# Nanobody design against the 12kD storage protein of Colocasia esculenta

Target, the Colocasia esculenta 12kD storage protein: NIPFTNNLLFSGQVLYGDGRLTAKNHQLVMQGDCNLVLYGGKYGWQSNTHGNGEHCFLRLNHKGELIIKDDDFKTIWSSSSSSKQGDYVLILRDDGFAVIYGPAIWETSPQ

Starting nanobody, numbered sequentially rather than by an antibody scheme: QVQLQESGGGLVQPGGSLRLSCAASGTIISLDLMGWYRQAPGKERELVASIFDYGRIKYAESVEGRFTISRDNVKNTLYLQMNSLKPEDTAMYYCRDDDYESWGQGTQVTVSS

Folding the sequences together gives this model.
């Protein structure tokens, strides 16, 4: 179980229903209207998917891709990033950029 | 990686019932967003039932009222209770995990008189 923080989304985790990441005055919001919107920056950013699906959710997968799907699991939007299988994290940074980092390179060994 | 294994299929008469199980194993187990699909011979695979966030469930029209999806996060198992089965329900049934986009091998359900 990975603890949530306000600015992190780990592989496998989802946002929906106006769920958001926050860092300083920035918010990245998976809005109920199926649009992913970054607020608080000079120019802003959005996925531009308002109204394109019902009950949409945002997931970071285990290949480093950020995906919006509707409640039929239809892909509505994708960051179109993809790399090797692994563990990734989306970070909303204090400078207002949302950036995917990964995959994990090292971890302690289980006993 | 998540590995999914379906079980519980079989031959049953119209009006009968079956309970399918999908056991999940692997590195990280979360059954937050999963679905049951089916594929009849010569047809495309179709979503039959899905379970989303806490308690939200969606069914295909053809099975609503007859099928019930549920999950047990302690056992990492997804279930499909199928009641009032009809010949039209004959298909290979698959579970799918949205997180890893993993499929099971399938379990055959055959409804015949």
């Amino acid at each position: 179980n990975i603890p949530f923080t306000n600015n992190l989304l780990f592989s496998g985790q989802v946002l929906y229903g106006d769920g958001r990441l926050t860092a300083k005055n920035h918010q990245l919001v998976m809005q109920g209207d199926c649009n992913l919107v970054l607020y608080g920056g000079k120019y802003g950013w959005q996925s531009n998917t308002h109204g394109n699906g019902e009950h949409c959710f945002l997931r970071l997968n285990h290949k480093g891709e950020l995906i919006i799907k509707d409640d039929d699991f239809k892909t509505i939007w994708s960051s179109s990033s993809s790399s090797k299988q692994g563990d990734y994290v989306l970070i909303l940074r204090d400078d207002g950029f949302a950036v995917i980092y990964g995959p994990a390179i090292w971890e302690t060994s289980p006993q | 990686q998540v590995q999914l294994q379906e079980s519980g299929g079989g031959l049953v008469q119209p009006g009968g019932s079956l309970r399918l199980s999908c056991a999940a194993s692997g590195t990280i187990i979360s059954l937050d967003l999963m679905g049951w699909y089916r594929q009849a011979p010569g047809k495309e695979r179709e979503l039959v039932a899905s379970i989303f966030d806490y308690g939200r469930i969606k069914y295909a029209e053809s099975v609503e009222g007859r099928f019930t999806i549920s999950r047990d996060n302690v056992k990492n198992t997804l279930y499909l209770q199928m009641n009032s089965l009809k010949p039209e329900d004959t298909a290979m049934y698959y579970c799918r995990d949205d997180d890893y986009e993993s499929w099971g091998q399938g379990t055959q359900v055959t409804v015949s008189s």

All structures and all gains or losses in binding were computed predictions, not measurements.

Design 1. D98L, in CDR3, was predicted to bind worse than the starting nanobody, which remained the working design. Asp98 had formed salt bridges with the target's Arg59 and Lys69 while lying against its Phe57 and Phe73. Leucine still touched target Lys69 and Phe73 but could not pair with a charge, and binder Glu101 also lost its bridge to that lysine. New hydrogen bonds to target Gln85 apparently did not compensate.

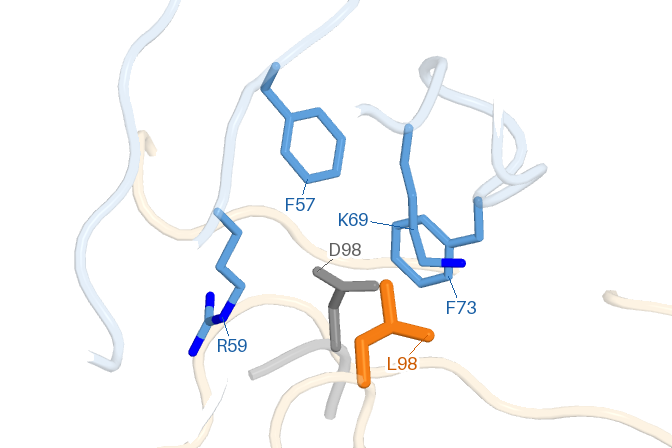
D98L with the old side chain in gray, the new one in orange, and target Phe57, Arg59, Lys69 and Phe73 in blue. Here and below, any dashes link polar atoms that lie close in one sampled model; the text goes by what most predictions agree on, which may be fewer bonds.

Design 2. Predicted affinity decreased with the CDR3 change D99N. Asparagine, similar in shape to aspartate but neutral, kept the hydrogen bond to target His62 and replaced the salt bridge to target Arg59 with a hydrogen bond. The bridge from binder Glu101 to target Lys69 disappeared too, suggesting that this basic patch favored a more acidic loop.

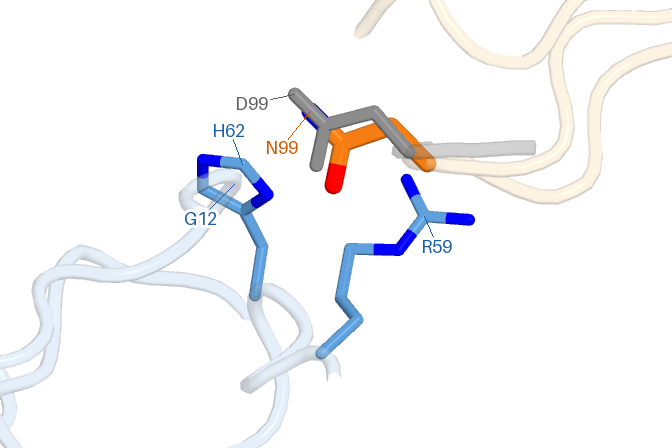
D99N beside target Gly12, Arg59 and His62.

Design 3. Y100H, also in CDR3, gave a far poorer predicted binder. Tyr100 had rested against target His62 and hydrogen-bonded to it. The histidine variant could not be placed reliably on the target, so there were no new contacts to explain the drop.

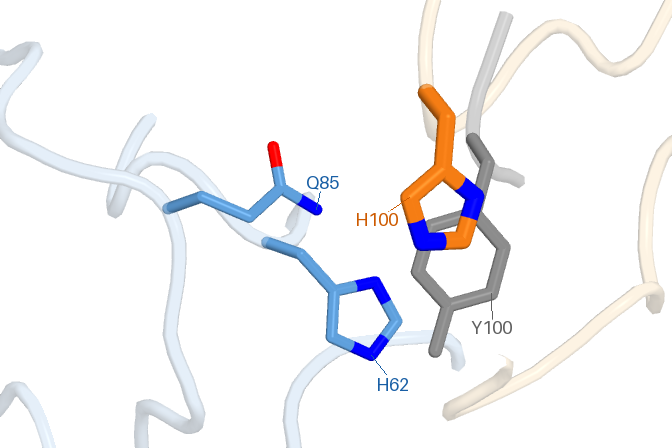
Y100H with target His62 and Gln85.

Design 4. R96N underperformed by a wide margin in silico. Arg96, in CDR3, had sat close to the like charge of target Lys69, whereas asparagine made no lasting contact. Although that possible repulsion was gone, binder Asp98 lost its contact with target Phe57 and its bridge to target Arg59, and binder Glu101 lost its bridge to target Lys69. The arginine may have helped hold the loop's acids in position.

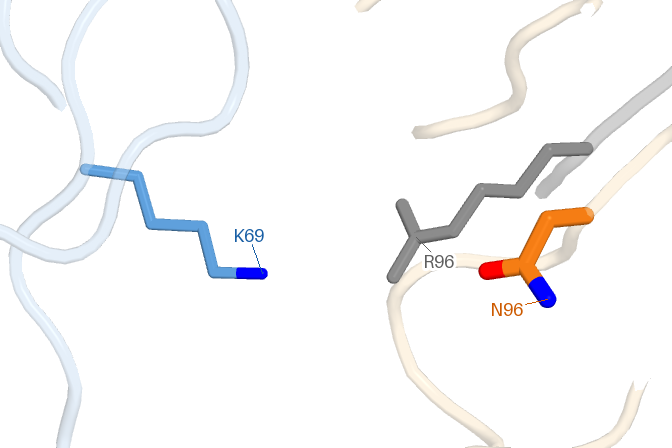
R96N next to target Lys69.

Design 5. L33Q, in CDR1, was predicted to bind better and became the working design. Glutamine lay against target Phe57 and Phe73, just as leucine had. The differences appeared in CDR2, where binder Tyr54 gained a hydrogen bond to the backbone of target His55 and binder Arg56 settled against target Asp71. The benefit may therefore have been indirect, with the more polar side chain letting the neighboring loop sit better.

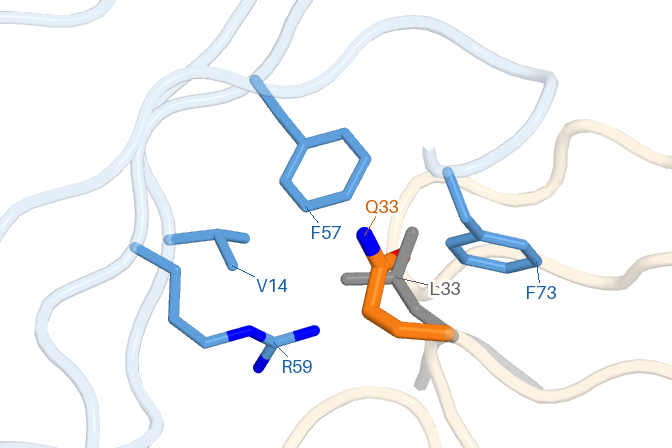
L33Q among target Val14, Phe57, Arg59 and Phe73.

Design 6. Y54D, in CDR2, left predicted affinity about the same and was not kept. Aspartate preserved the contact with target Tyr16 but not tyrosine's hydrogen bond to the backbone of target His55, and binder Arg56 no longer lay against target Asp71. A new hydrogen bond from binder Asp53 to target Tyr16 may have offset these losses.

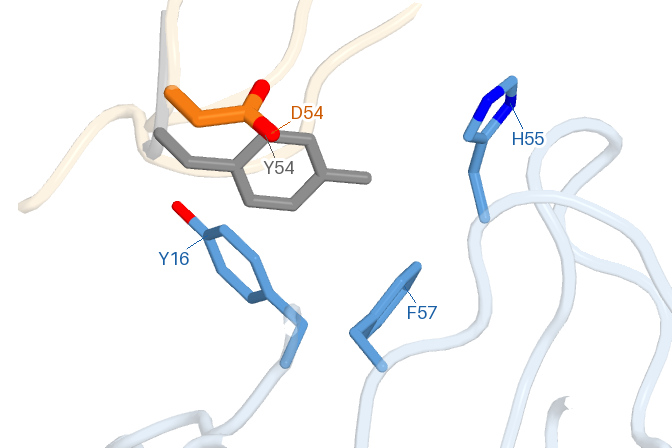
Y54D with target Tyr16, His55 and Phe57.

Design 7. Together, Q33L, S50F and Y54M sharply decreased predicted affinity. The restored Leu33 touched the target's Phe57 and Arg59 instead of its Phe57 and Phe73. In CDR2, Phe50 met target Phe73 as serine had, while Met54 only grazed target Tyr16 and lacked tyrosine's hydrogen bond. Binder Leu47 lost contact with target Asp72, and binder Arg56 fitted less closely against target His55 and Asp71. Crowding by the new ring was plausible, but no single change could be blamed.

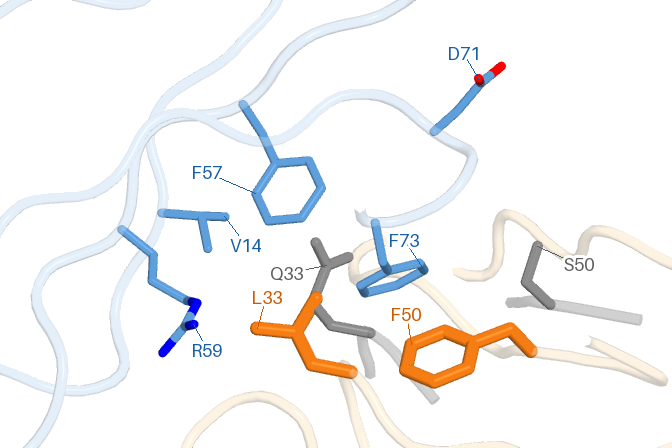
Q33L and S50F with target Val14, Phe57, Arg59, Asp71 and Phe73.

Design 8. D53M made a poorer predicted binder. Asp53, in CDR2, had only brushed target Val14 and Tyr16, and methionine found no stable partner. Binder Gln33 gained a hydrogen bond to target Arg59, but the CDR2 contacts acquired in design 5 were lost. The aspartate may have mattered more for loop shape than for direct contact.

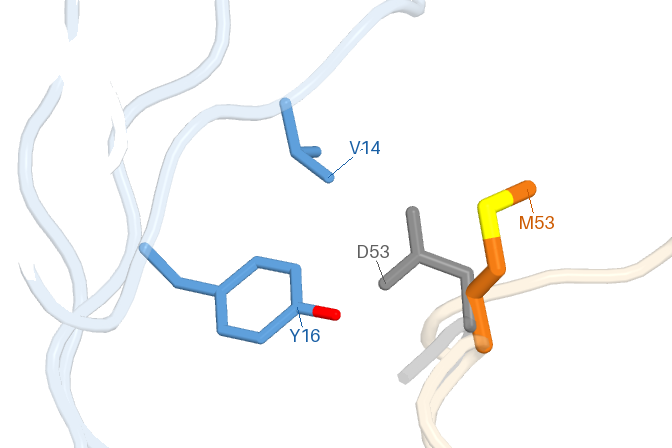
D53M near target Val14 and Tyr16.

Design 9. With F52I, in CDR2, the nanobody was predicted to bind worse. Phe52 had spanned target Phe57, Asp71 and Phe73, and isoleucine reached only the phenylalanines. Binder Gln33 left target Phe57 and hydrogen-bonded to the target's Arg59 and Gly12 backbone. A broad, flat ring seemed to cover this aromatic patch better than a smaller, branched side chain.

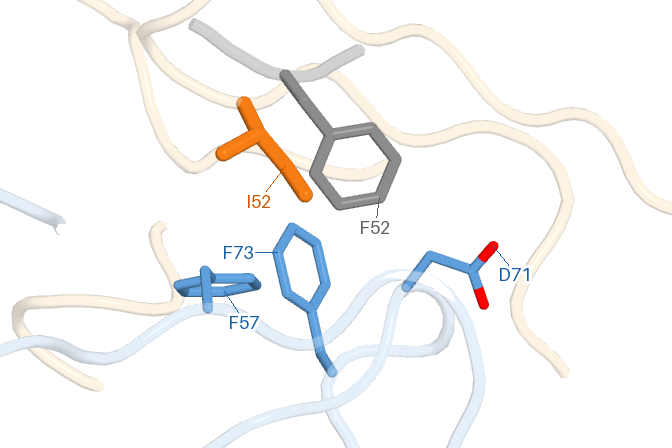
F52I against target Phe57, Asp71 and Phe73.

Design 10. The CDR1 change M34L underperformed in silico. Both side chains made only marginal contact with target Phe73. Elsewhere, binder Arg56 gained a hydrogen bond to target His55, and binder Asp99 gained contacts with target Asn61 and His62, so the contacts did not explain the result.

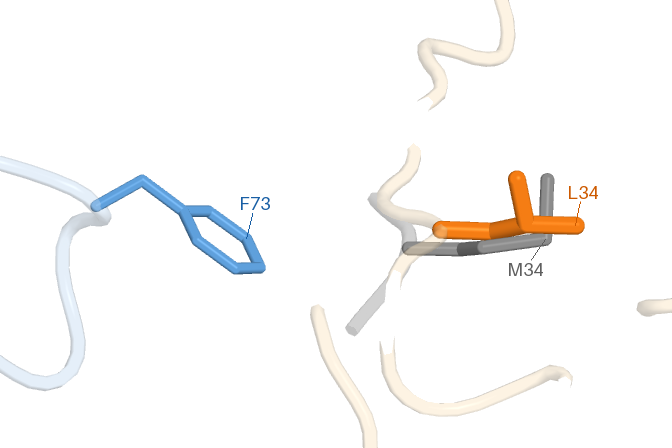
M34L with target Phe73.

Design 11. D98Q greatly decreased predicted affinity. Glutamine stayed against target Phe73 but gave up the salt bridges to target Arg59 and Lys69, and binder Tyr54 lost its hydrogen bond to target His55. With both a hydrophobic and a neutral polar replacement now disfavored, negative charge was the likeliest requirement at position 98.

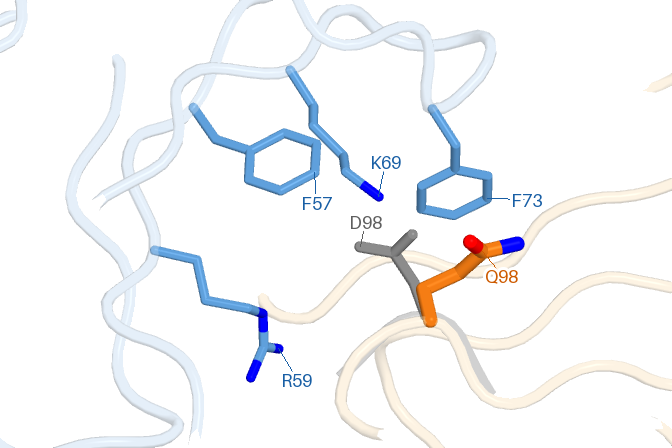
D98Q among target Phe57, Arg59, Lys69 and Phe73.

Design 12. The combination of Y54N, D99F and Y100V was predicted to bind worse. Asn54 still touched target Tyr16 but made no hydrogen bond to target His55. Phe99 spread over target Gly12, Arg59, Asn61 and His62, while Val100 made no steady contact, and neither kept its predecessor's hydrogen bond to that histidine. Wider surface contact apparently did not replace the polar interactions, although the changes were not tested separately.

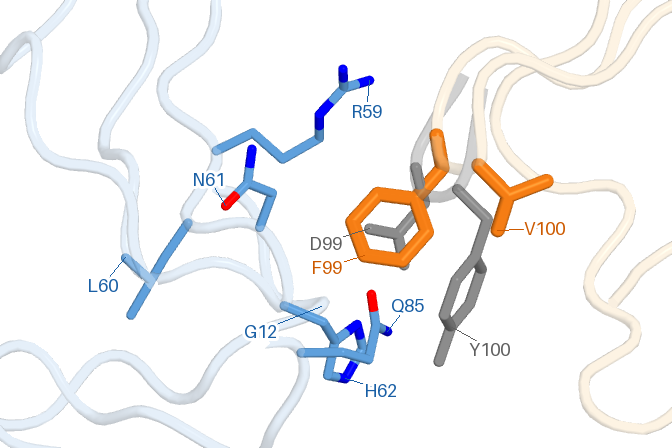
D99F and Y100V with target Gly12, Arg59, Asn61, His62 and Gln85.

Design 13. D99N, this time alongside Gln33, again gave a poorer predicted binder. Here Asp99 had touched target Arg59 without a salt bridge and hydrogen-bonded to target His62. Asparagine bonded to the arginine instead and touched target Gly12, while binder Tyr54 lost its hydrogen bond to target His55. Both tests removed a negative charge near the arginine, which may have been useful even without a direct bridge.

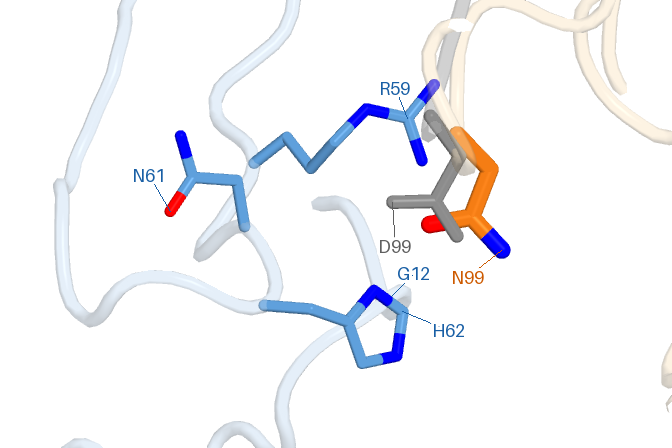
D99N beside target Gly12, Arg59, Asn61 and His62.

Design 14. A design carrying Y54L, R56E and Y100R strongly underperformed in silico. No dependable model of its complex emerged. In the working design, Tyr54 had engaged target Tyr16 and His55, Arg56 had formed a salt bridge with target Asp71, and Tyr100 had bonded to target His62. Glutamate at position 56 would be expected to repel that aspartate, but its share of the loss was unknown.

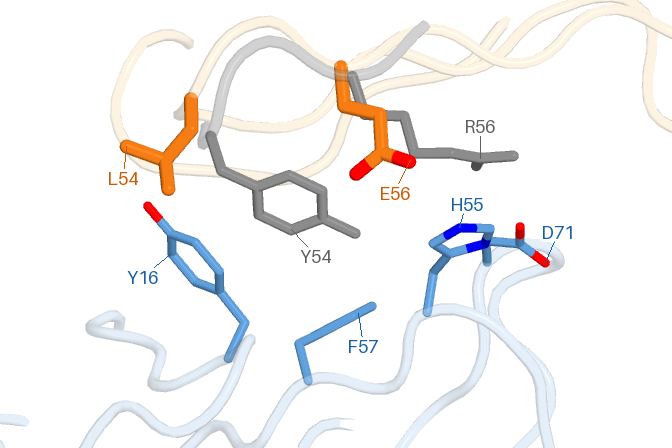
Y54L and R56E laid onto the working design's pose, with target Tyr16, His55, Phe57 and Asp71.

Design 15. Predicted affinity decreased with S50I. Isoleucine kept serine's contact with target Phe73 and also reached target Asp72, which binder Leu47 no longer touched. Binder Gln33 exchanged its contact with target Phe57 for hydrogen bonds, as in design 9. Extra bulk at position 50 seemed to displace its neighbors, a reading also consistent with design 7.

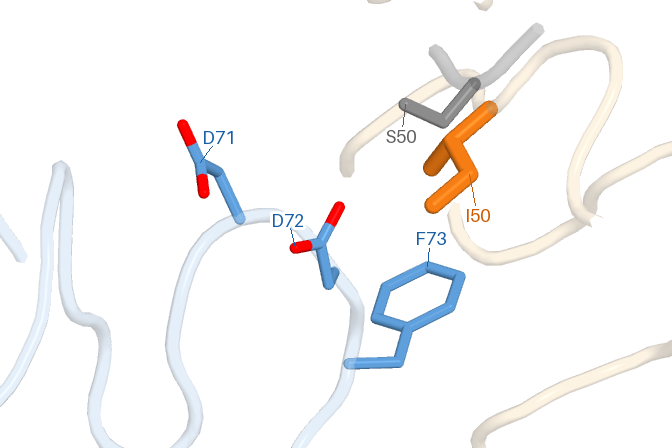
S50I next to target Asp71, Asp72 and Phe73.

Design 16. Y54W, D99E and Y100P together outperformed the working design in silico, and all were carried forward. Trp54 lacked tyrosine's hydrogen bond, but its larger ring covered target Val14 and Phe57 as well as Tyr16. Glu99, longer than aspartate, formed a salt bridge with target Arg59, lay along target Asn61 and His62, and hydrogen-bonded to that histidine's side chain and backbone. Pro100 made no lasting contact, so a direct bond from this position was dispensable here. Binder Ile29 reached target His62 and Gln85, and binder Arg56 bonded to target His55, while binder Asp98 lost its bridge to target Arg59 and its contact with target Phe73. Broader hydrophobic cover and a longer acid may both have helped, but neither was tested alone.

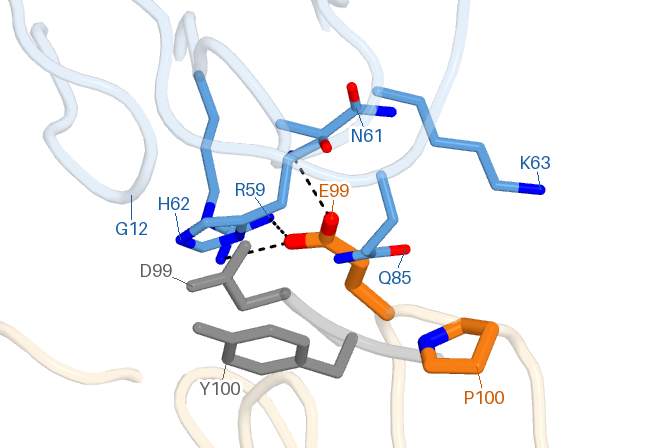
D99E and Y100P with target Gly12, Arg59, Asn61, His62, Lys63 and Gln85.

Design 17. With I29R, S30V and R56I, the nanobody was predicted to bind far worse than the new working design. In CDR1, Arg29 only skimmed target His62, where isoleucine had met both that residue and target Gln85, and Val30 lost serine's faint contact with target Arg59. Ile56 stayed against target His55 but lost the hydrogen bond to it and the salt bridge to target Asp71. The bridge to target Arg59 also passed from binder Glu99 back to Asp98. Any of these shifts could have contributed.

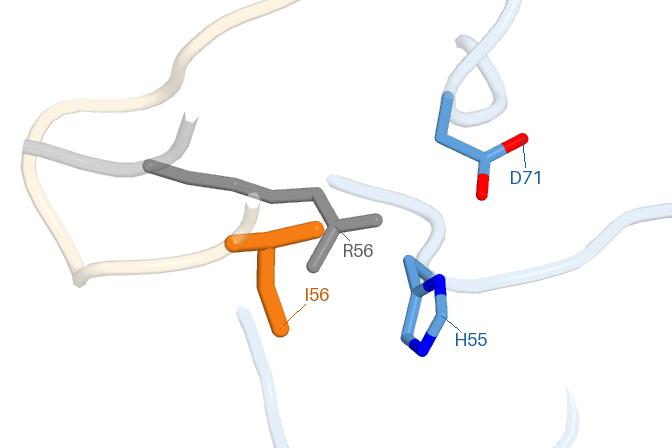
R56I with target His55 and Asp71.

Design 18. Combining D32N, D53S and W54D produced a much poorer predicted binder, whose position on the target was uncertain. Asp32, in CDR1, had formed a salt bridge with target Arg59, Asp53 had no steady partner, and Trp54 had covered target Val14, Tyr16 and Phe57. Removing both the bridging charge and the large ring was a plausible cause, but the effects could not be separated, and aspartate at position 54 had been tolerated in place of tyrosine.

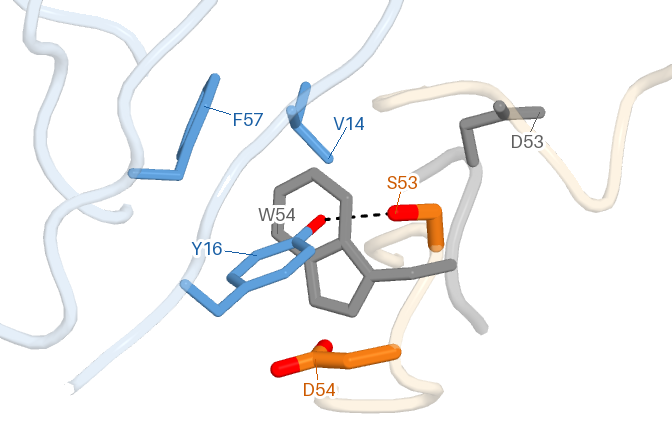
W54D and D53S near target Val14, Tyr16 and Phe57.

Design 16 was the best overall, carrying L33Q, Y54W, D99E and Y100P. It was predicted to bind far better than the starting nanobody, and its interface was modelled with confidence.

Final sequence: QVQLQESGGGLVQPGGSLRLSCAASGTIISLDQMGWYRQAPGKERELVASIFDWGRIKYAESVEGRFTISRDNVKNTLYLQMNSLKPEDTAMYYCRDDEPESWGQGTQVTVSS

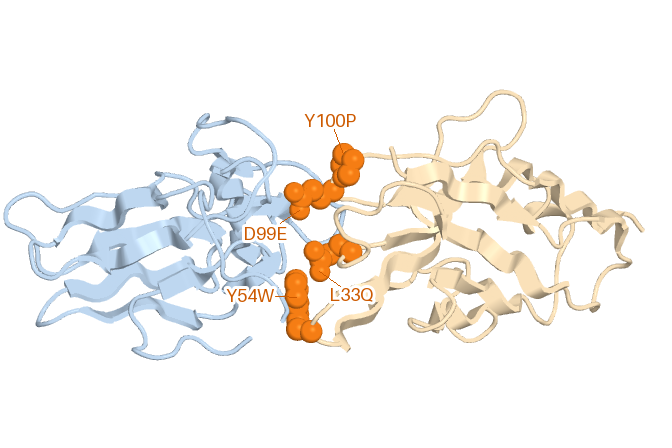
The whole final complex, with the target in pale blue, the binder in pale orange and the side chains that differ from the start as orange spheres.

The predictions favored a binder that matched the charges on either side of the target's Phe57 and Phe73. Acids at binder positions 32, 98 and 99 faced target Arg59 and Lys69, with Glu99 also bonding to target His62, while binder Arg56 and Lys58 faced the acidic target loop containing Asp71 and Asp72. Against the phenylalanines, the preferred binder residues were an aromatic Phe52, a small Ser50 and glutamine rather than leucine at 33. Position 54 tolerated aspartate, but the best design used tryptophan to cover target Val14, Tyr16 and Phe57. The predictions disfavored neutralizing binder positions 98 or 99, enlarging 50, removing the ring at 52 and, within combined changes, replacing Arg56. Histidine at 100 fared badly, although proline there was compatible with Trp54 and Glu99. The models also favored keeping binder Met34, Asp53 and Arg96, even though their direct contacts looked marginal or unfavorable.